The binder covers a surface of helices, strands and loops on an SMI1/KNR4 family protein from Leptolyngbya sp. GGD, where acidic side chains lie among aromatic and aliphatic ones. The target sequence may represent one domain of that protein.

Target sequence: MYLDRSKERFQQLLERAEKPLWFQPCTPSEIDELTKFLTLPLSKAYEELLLWVGHGCEVFESYRGHFSSSDGVNLQDLALEMMQESEFSDTLPEDAIVFWILDQDFSFAFIRASEGDNPPVHFFSEIEPDQNGQFRSHPHFEWNFSPNLDEFCLPWIDNYIANFTSIT

Starting binder sequence: PTREEIEAAVEELEAMGLTEEEQIEILRRGGAVRGLDVTEKKARRMMRHPYPKEMVADAYITIKRAEQ

Predicted starting complex, target first:
């Protein structure tokens, strides 16, 4: 499977937590509806992600990030709105599938339907850090931000474990 | 900020009974502290986020830390 490392790490977190951590998969019917809505084939790795945590989970859904389009939030429309409002001169690829709005709506992550079963993750950001920990406005794409979804998700799980001091 | 800090700030802000306009102002001031021009339109989009109270809390903590 494409997300084995992330799933294993998440399972370890679930087993160590003092209280149940929430997560909600999409159903196959919801994935079919998403495919019809996007009019794009879903990469196998992304389908695996949706069947695992497609409605979100405690690790991926927070005030820092909005995950999943299944609960009435259209991530494609939000991403396009972000690009338009920043007056970005380039366009989102026609085969882009946005799966995560990040950094308090200053960034988003997407994959491309044409890039195979386990595609790289691309990133858009309205901002970039300077040397002093401040930010400046700089709308840009960051292509090939991660080599695949598994590598993209793992740091979020690791950061949650590092910051969740009550689970030992 | 830690999860605990965010949760504490959310409780504090809820006790204040802030209007949406007051919360938007906090978001814009927090952005300004970070060197960002958070426009009114972007702040209103942030208020439609699934966790808007936590976003306002993060901005509030940012402002408080800059005042120290």
């Amino acid at each position: 499977m494409y997300l084995d490392r992330s799933k294993e790490r998440f399972q370890q977190l679930l087993e160590r937590a003092e209280k149940p951590l929430w997560f909600q998969p999409c159903t196959p019917s919801e994935i079919d509806e998403l495919t019809k809505f996007l009019t794009l084939p879903l990469s196998k790795a992304y389908e695996e992600l949706l069947l695992w945590v497609g409605h979100g989970c405690e690790v991926f859904e927070s005030y820092r990030g909005h995950f999943s389009s299944s609960d009435g939030v259209n991530l494609q429309d939000l991403a396009l709105e972000m690009m338009q409002e920043s007056e970005f001169s380039d366009t989102l690829p026609e085969d882009a599938i946005v799966f995560w709005i990040l950094d308090q709506d200053f960034s988003f992550a997407f994959i491309r339907a044409s890039e195979g079963d386990n595609p790289p993750v691309h990133f858009f950001s309205e901002i970039e850090p300077d040397q002093n920990g401040q930010f400046r406005s700089h709308p840009h794409f960051e292509w090939n931000f991660s080599p695949n979804l598994d590598e993209f998700c793992l740091p979020w799980i690791d950061n949650y474990i590092a910051n969740f001091t009550s689970i030992t | 900020p830690t999860r605990e800090e965010i949760e504490a700030a959310v409780e504090e802000l809820e006790a204040m009974g802030l209007t949406e306009e007051e919360q938007i102002e906090i978001l814009r001031r927090g952005g300004a502290v970070r060197g960002l021009d958070v426009t009114e339109k972007k702040a209103r989009r942030m208020m439609r986020h699934p966790y808007p109270k936590e976003m306002v809390a993060d901005a509030y903590i940012t402002i408080k830390r800059a005042e120290q």

All structures and binding effects described here were predicted by computation, and none was measured in a laboratory.

The starting design was a 68-residue minibinder with four helices. Its first and fourth helices gathered around the target's Tyr63, the end of its second helix met the strand carrying Phe135, and its third helix reached Leu78, Glu85, Phe106 and Glu126. In each round, a script made a pair of mutations in the best design so far. Mutated residues always belong to the binder.

## Round 1: Lys41 and Arg45

Lys41→Pro/Arg45→Val was inferior to the starting design by the score. Both original residues, on the third helix, had formed salt bridges with the target's Glu85, and Arg45 had also rested against its Leu78. The variant could not be placed reliably on the target. Neither replacement carries a charge, and proline tends to disrupt a helix, so either change could have been responsible.

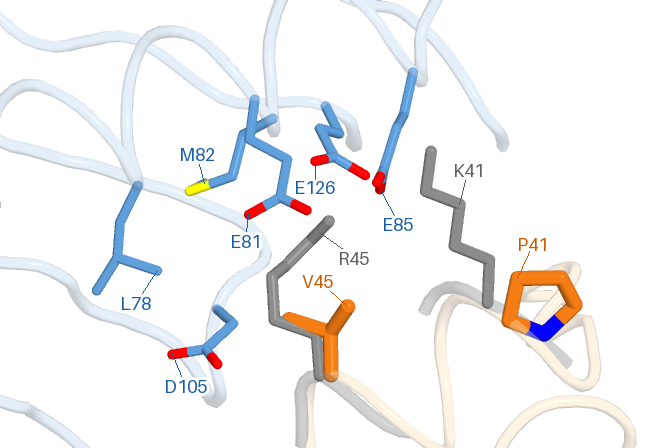
Lys41→Pro/Arg45→Val, laid onto the earlier pose near the target's Leu78, Glu81 and Glu85, with old side chains in gray, new ones in orange and target residues in blue. Only one of the repeated predictions is pictured each time, with dashes for its possible hydrogen bonds; only those that persist from model to model count as bonds in the text.

## Round 2: Lys41 and Glu54

Predicted binding was weaker with Lys41→Tyr/Glu54→Asp, and the model found no dependable pose. Tyrosine put a neutral ring where lysine had paired with the target's Glu85. On the fourth helix, Glu54 had lain against the target's Tyr63. Aspartate keeps the charge but is one carbon shorter, and may not have reached as well.

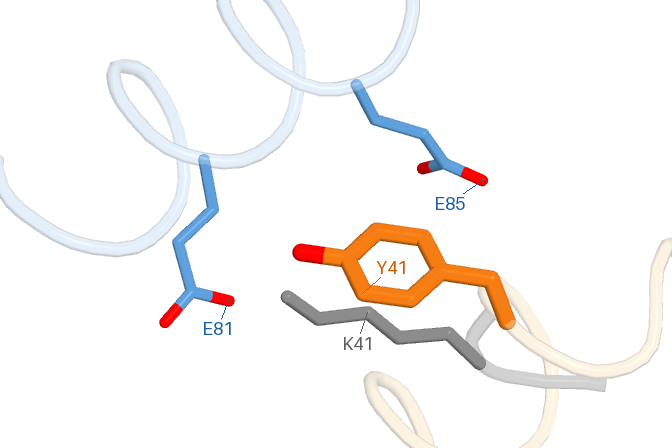
Lys41→Tyr beside the target's Glu81 and Glu85.

## Round 3: Arg45 and Pro50

Arg45→Phe/Pro50→Glu made the design less likely to bind, by the model, and left its position uncertain. Phenylalanine could in principle cover the target's Leu78, but cannot form arginine's salt bridge with Glu85. Pro50, in the loop after the third helix, had touched the target's His66. Glutamate there probably loosened the loop while bringing negative charge to an acidic surface.

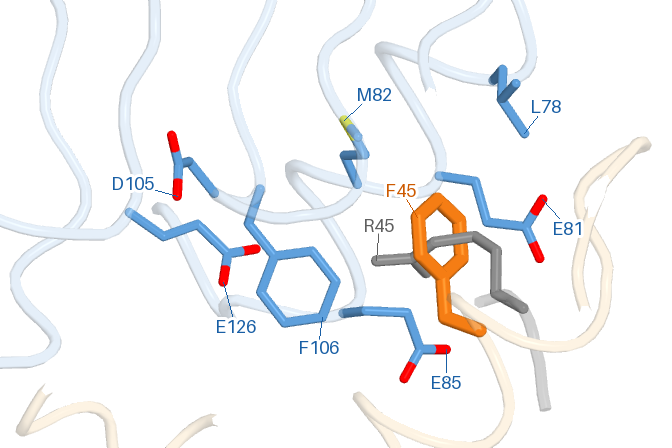
Arg45→Phe among the target's Leu78, Met82, Glu85 and Glu126.

## Round 4: Arg34 and Arg45

By the score, Arg34→Tyr/Arg45→Tyr was inferior. Arg34, at the end of the second helix, had made a backbone-to-backbone hydrogen bond with the target's Phe135, which tyrosine could in principle also make. At position 45, tyrosine offered a hydroxyl but no positive charge for the target's Glu85. No trustworthy pose emerged to show which change mattered.

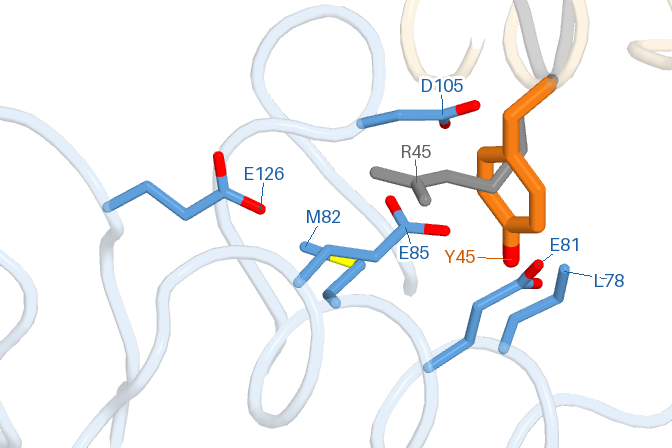
Arg45→Tyr, laid onto the earlier pose near the target's Leu78, Met82 and Glu85.

## Round 5: Ile6 and Arg45

With Ile6→Leu/Arg45→Phe, predicted binding was weaker. Ile6, on the first helix, had leaned on the target's Tyr63, and leucine is a similarly sized hydrocarbon. Phenylalanine again removed the charge facing the target's Glu85, and again the model could not settle on a pose. Suspicion fell on position 45, though even a mild change like Ile6→Leu can alter a fit.

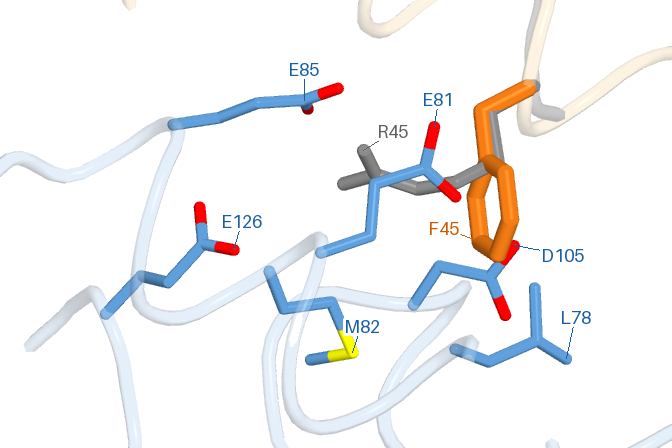
Arg45→Phe, laid onto the earlier pose near the target's Leu78, Glu81 and Glu85.

## Round 6: Arg3 and Lys42

The Arg3→Ile/Lys42→Glu variant was less likely to bind, by the model, and had no reliable placement. Arg3, on the first helix, had paired with the target's Glu58 and hydrogen-bonded to its Tyr160, neither of which an isoleucine side chain can do. Lys42, on the third helix, had bonded to the backbone of the target's Asp105, lain against Phe106 and formed a salt bridge with Glu126. Reversing its charge plausibly turned attraction into repulsion.

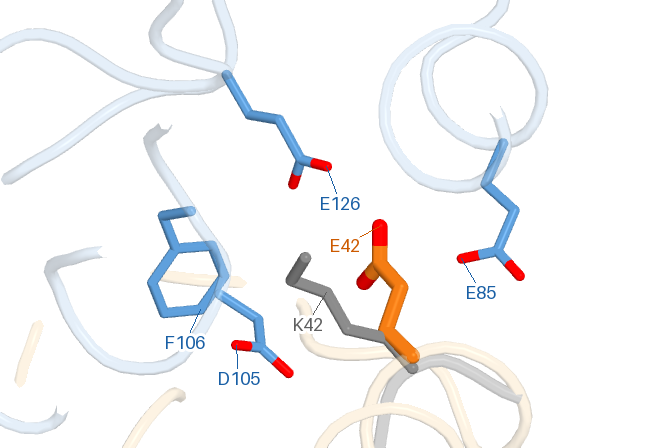
Lys42→Glu beside the target's Asp105, Phe106 and Glu126.

## Round 7: Arg34 and Arg45

Arg34→Leu/Arg45→Val proved inferior by the score, with no convincing pose. Leucine retained the backbone groups that had met the target's Phe135, but valine is neutral and probably too short to span Leu78 and Glu85. The pair also removed two positive charges from a binder facing an acidic surface.

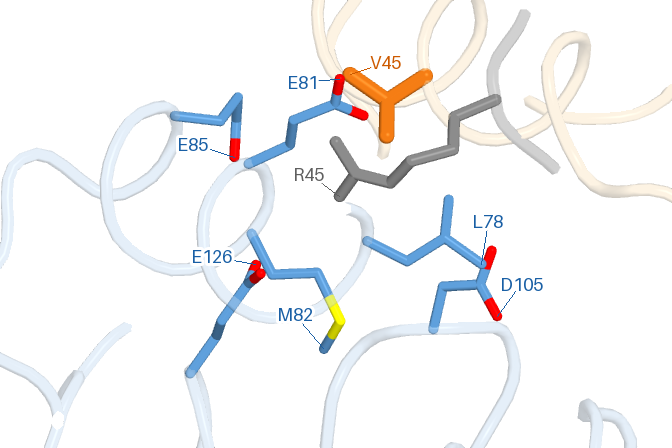
Arg45→Val near the target's Leu78, Met82 and Glu85.

## Round 8: Leu36 and Arg45

Leu36→Met/Arg45→Ala gave weaker predicted binding and an unresolved position on the target. Leu36, in the loop after the second helix, had nestled among the target's Phe106, Ile127 and Phe135. Methionine preserves that oily character, whereas alanine at 45 gives up both reach and charge. Every variant lacking Arg45 had now lost ground, which suggested that it mattered, although it was never changed alone.

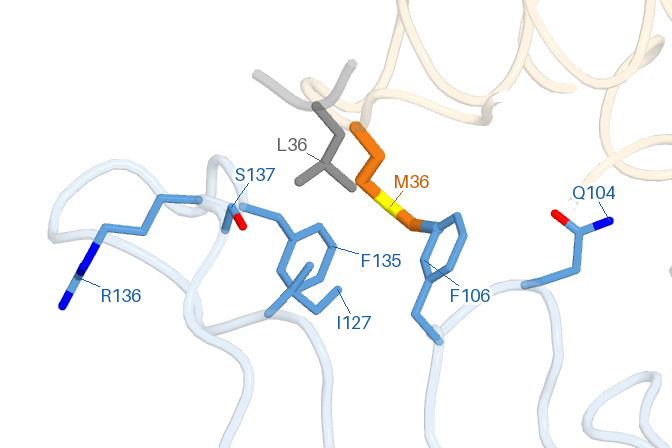
Leu36→Met among the target's Phe106, Ile127 and Phe135.

## Round 9: Arg34 and Leu36

Predicted binding was essentially unchanged with Arg34→His/Leu36→Tyr. His34 kept the backbone hydrogen bond to the target's Phe135 and also packed against that residue. Tyr36 retained leucine's partners and extended to the target's Arg136 and Ser137, while the binder's Arg45 picked up Glu81 and Met82. The site apparently had room for rings, but the extra contacts brought no clear benefit. The starting design remained the best design so far.

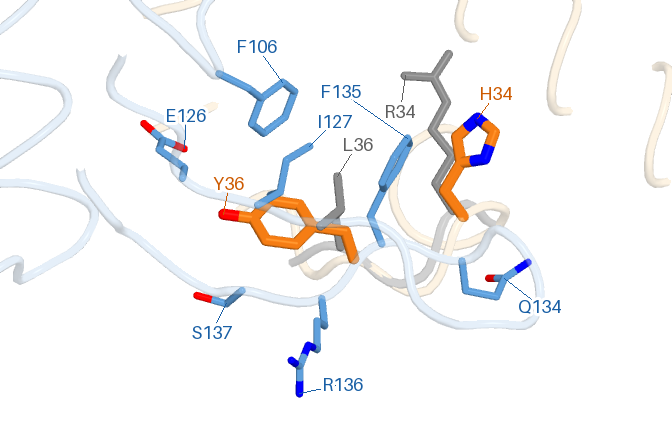
Arg34→His/Leu36→Tyr beside the target's Phe106, Ile127, Phe135, Arg136 and Ser137.

## Round 10: Lys41 and His49

Lys41→Gln/His49→Asp was far superior by the score, and both mutations were carried forward. Gln41 still touched the target's Glu85, without the salt bridge. In the loop after the third helix, His49 had simply rested on the target's His66, and Asp49 added a hydrogen bond to that contact. Elsewhere, the binder's Arg45 gained contact with the target's Glu81, and its Asp58 lost a salt bridge to the target's Arg64. A short hydrogen-bonding side chain may have seated the loop better, but the pairing left the credit uncertain.

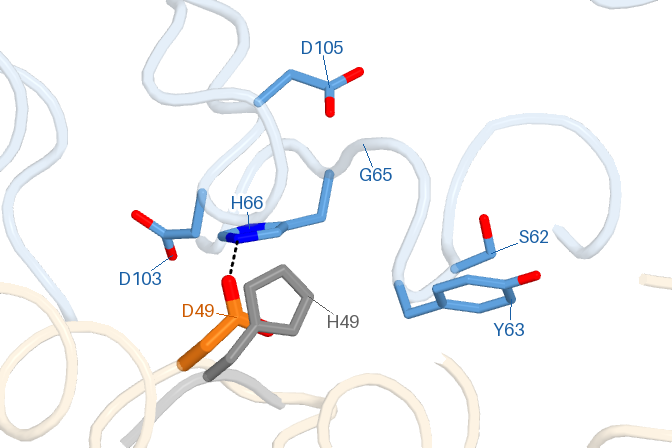
His49→Asp near the target's Tyr63, His66 and Asp105.

## Round 11: Ile6 and Gln41

Ile6→Val/Gln41→Lys strengthened predicted binding further and became the best design so far. The smaller Val6 still touched the target's Tyr63, and the binder's Asp58 gained a hydrogen bond to that tyrosine, perhaps because the helices settled differently around it. Lys41 packed against the target's Glu85 without recovering its salt bridge. Since lysine was back, glutamine was evidently not needed for an advantage over the start, which pointed toward Asp49 in the previous round.

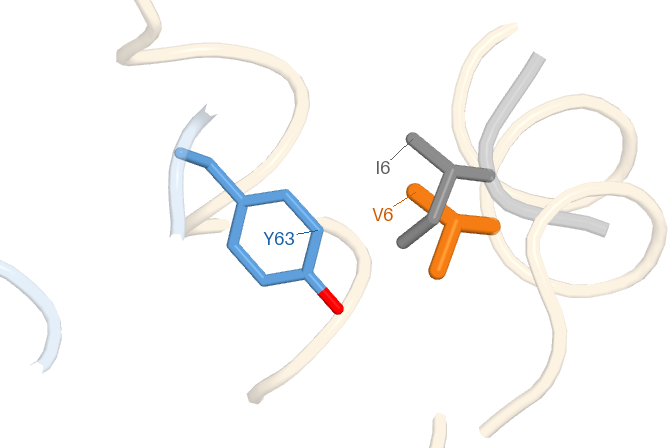
Ile6→Val beside the target's Tyr63.

## Round 12: Leu36 and Lys41

The model rated Leu36→Lys/Lys41→Arg much less likely to bind and could not place it with confidence. Leu36 had been sitting against the target's Phe106, Ile127, Phe135 and, by now, Arg136. Lysine would bring a charge into that largely hydrophobic patch, near an arginine of the same sign. This seemed a likelier cause than Arg41, which preserved the positive charge beside the target's Glu85.

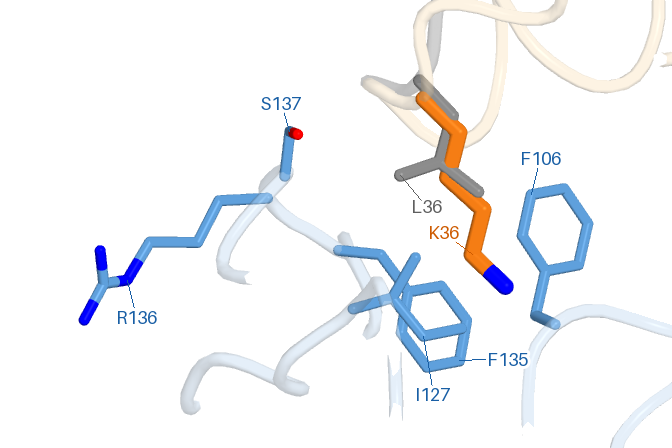
Leu36→Lys, laid onto the earlier pose among the target's Phe106, Ile127, Phe135 and Arg136.

## Round 13: Lys41 and Pro50

Predicted binding was far weaker for Lys41→Ile/Pro50→Arg, whose pose was uncertain. Isoleucine set a branched hydrocarbon beside the target's Glu85, where the long, polar lysine and glutamine had both been accommodated. Arginine replaced the compact ring that had rested on the target's His66. Variants with either charge at position 50 had now fared poorly, so proline's shape and rigidity may have been what counted.

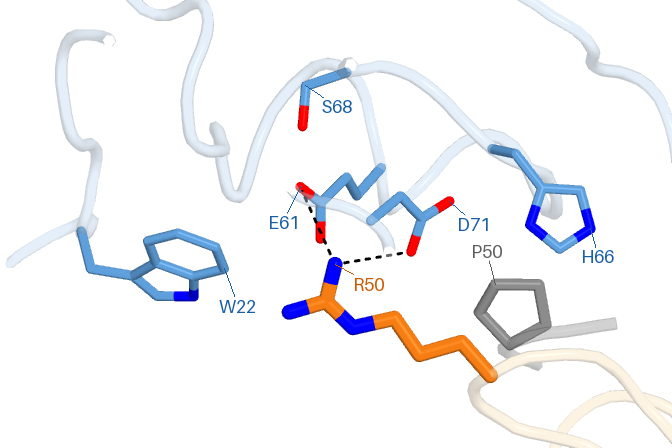
Pro50→Arg near the target's Glu61, His66 and Ser68.

## Round 14: Leu36 and Lys42

Leu36→Ala/Lys42→Ile was markedly inferior by the score and yielded no dependable pose. Alanine would leave much of the target's Phe106, Ile127 and Phe135 patch uncovered. Isoleucine might still touch Phe106, but lacks the amino group with which Lys42 had engaged the target's Glu126 and Asp105 backbone. Neighboring attachment points were probably weakened together.

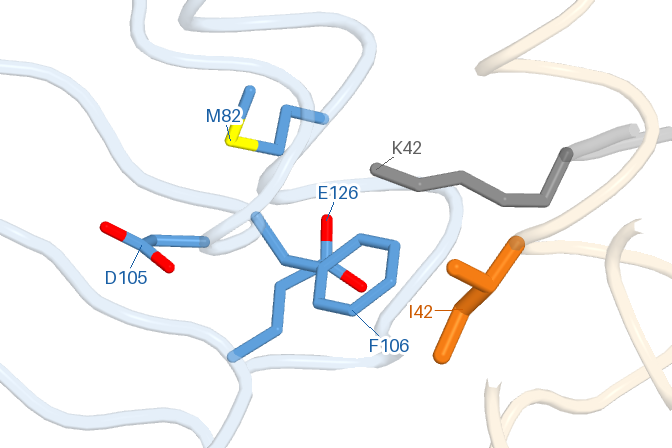
Lys42→Ile near the target's Asp105, Phe106 and Glu126.

## Round 15: Arg3 and Arg34

With Arg3→His/Arg34→Leu, the design was far less likely to bind, by the model. Arg3 had by then only grazed the target's Tyr160, and His3 lay against Phe164 instead. Leu34 kept the backbone hydrogen bond to the target's Phe135 but lost the packing that Arg34 had acquired there.

The binder's Pro1, Val6 and Tyr51 also lost contacts with the target's Arg64, Tyr63 and Ser62, respectively. Its Met55 and Asp58 gained packing and a salt bridge with Arg64, apparently too little to compensate for a loosened first helix.

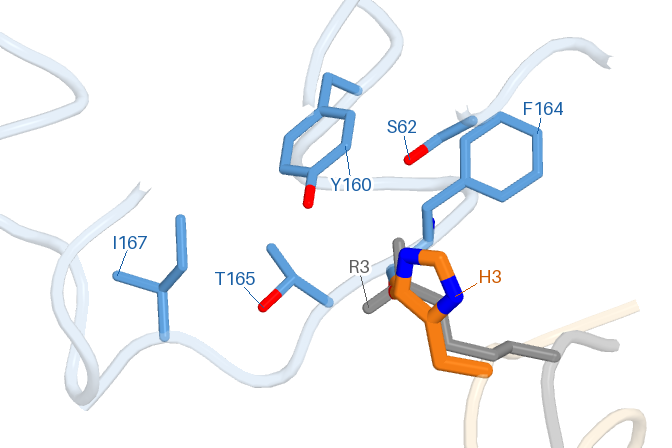
Arg3→His near the target's Tyr160, Phe164 and Ile167.

## Round 16: Met16 and Tyr51

Met16→Lys/Tyr51→His greatly weakened predicted binding and left no reliable pose. Met16, on the first helix, had made no consistent contact with the target, so any effect there was probably indirect. The loop residue Tyr51 had hydrogen-bonded to the target's Glu61 and spread across Glu61, Ser62, Tyr63 and His66. Histidine's smaller ring may have been unable to do both jobs.

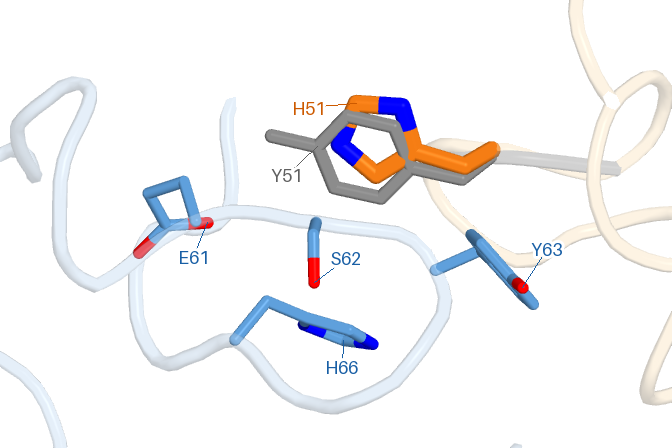
Tyr51→His, laid onto the earlier pose near the target's Glu61, Ser62, Tyr63 and His66.

## Round 17: Arg34 and Asp49

Arg34→Met/Asp49→Asn came out far superior by the score and became the best design so far. Met34 preserved both the backbone bond and the packing with the target's Phe135. Asp49 had bonded to the target's His66, but its negative charge had sat close to that of Asp105. Asparagine is about the same size, is neutral and can donate hydrogen bonds. It gave up His66 and bonded instead to Asp105 and the backbone of the target's Tyr63.

The binder's Arg45 and Pro50 gained packing on the target's Glu85 and Ser69, while its Tyr51 lost contact with His66 and its Asp58 lost a hydrogen bond to Gln104. Relief of charge repulsion was the most plausible explanation for the gain, although Met34 may have contributed.

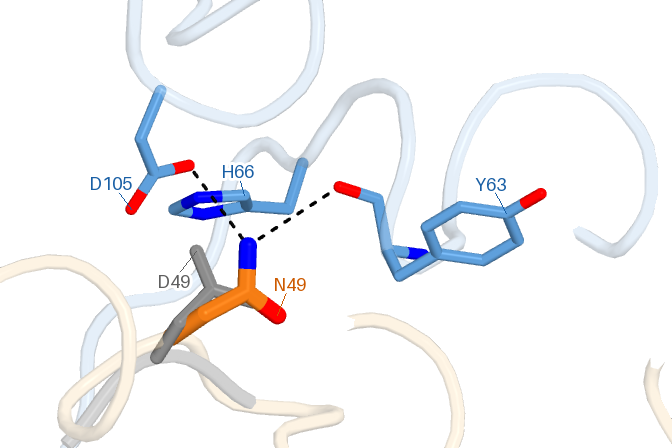
Asp49→Asn among the target's Tyr63, His66 and Asp105.

## Round 18: Met34 and Asn49

Predicted binding became much weaker with Met34→Arg/Asn49→Met, and neither mutation was kept. Met49 touched the target's His66, Leu78 and Asp105 but made none of asparagine's hydrogen bonds. Arg34 lost the backbone bond to the target's Phe135 and only brushed that region.

The binder's backbone bond to the target's Gln134 moved from Val33 to Gly35, and its Met46 met Gln104, while its Pro1 and Arg45 let go of Arg64 and Leu78. Arginine had worked at 34 in earlier designs, so Met49 may have shifted the whole binder.

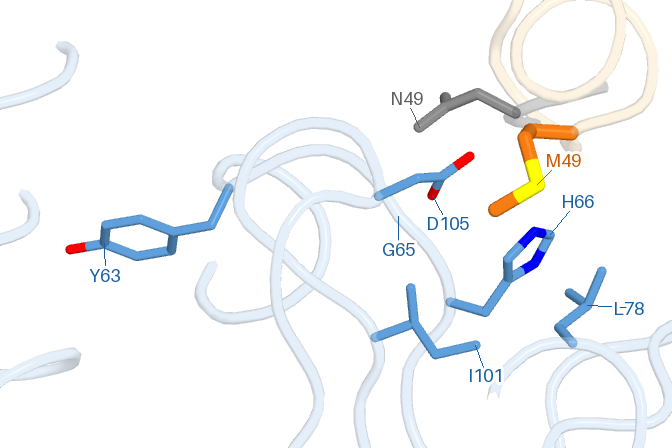
Asn49→Met near the target's Tyr63, His66, Leu78 and Asp105.

## The final design

The best design overall came from round 17. It differed from the start by Ile6→Val/Arg34→Met/His49→Asn, and had a confidently modelled interface and far stronger predicted binding.

Final binder sequence: PTREEVEAAVEELEAMGLTEEEQIEILRRGGAVMGLDVTEKKARRMMRNPYPKEMVADAYITIKRAEQ

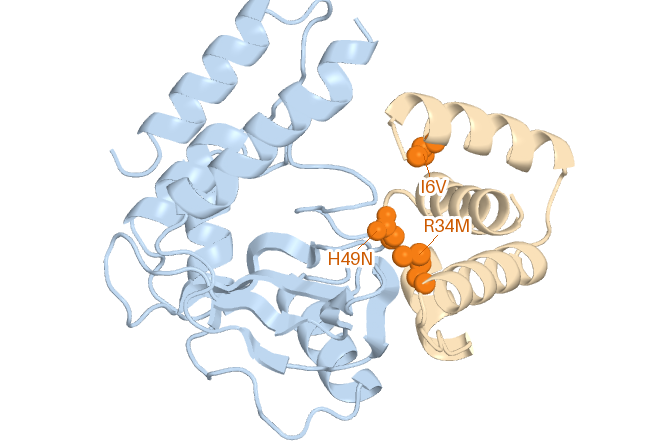
The final complex, with the target in pale blue, the binder in pale orange and the side chains that differ from the start as orange spheres.

Because mutations came in pairs, the preferences at single positions are inferences. The predictions favor long, positive side chains on the binder's third helix: Lys42 against the target's Asp105, Phe106 and Glu126, and Arg45 across Leu78 and Met82, with salt bridges to Glu85 and Glu126. The binder's Arg48, never varied, also paired with the target's Glu81. Position 41 accepted lysine or glutamine and did not need a salt bridge.

In the binder's loops, the predictions favor a small, neutral hydrogen-bond donor at 49, facing the target's Asp105 and Tyr63 backbone, followed by Pro50 against His66 and Tyr51 against Glu61. Position 36 suits a substantial hydrophobic or aromatic side chain over the target's Phe106, Ile127 and Phe135. Position 34 does best when it keeps both its backbone bond and its packing with Phe135, as methionine did. The binder's Val6, Glu54, Met55 and Asp58 enclose the target's Tyr63, while its Arg3 pairs with the target's Glu58.

The predictions argue against removing the positive charge at binder positions 3, 42 or 45, placing a charged or tiny residue at 36, and replacing Pro50 or shrinking Tyr51. At 49, they disfavor a long hydrophobic side chain, and prefer an amide to an acid beside the target's Asp105.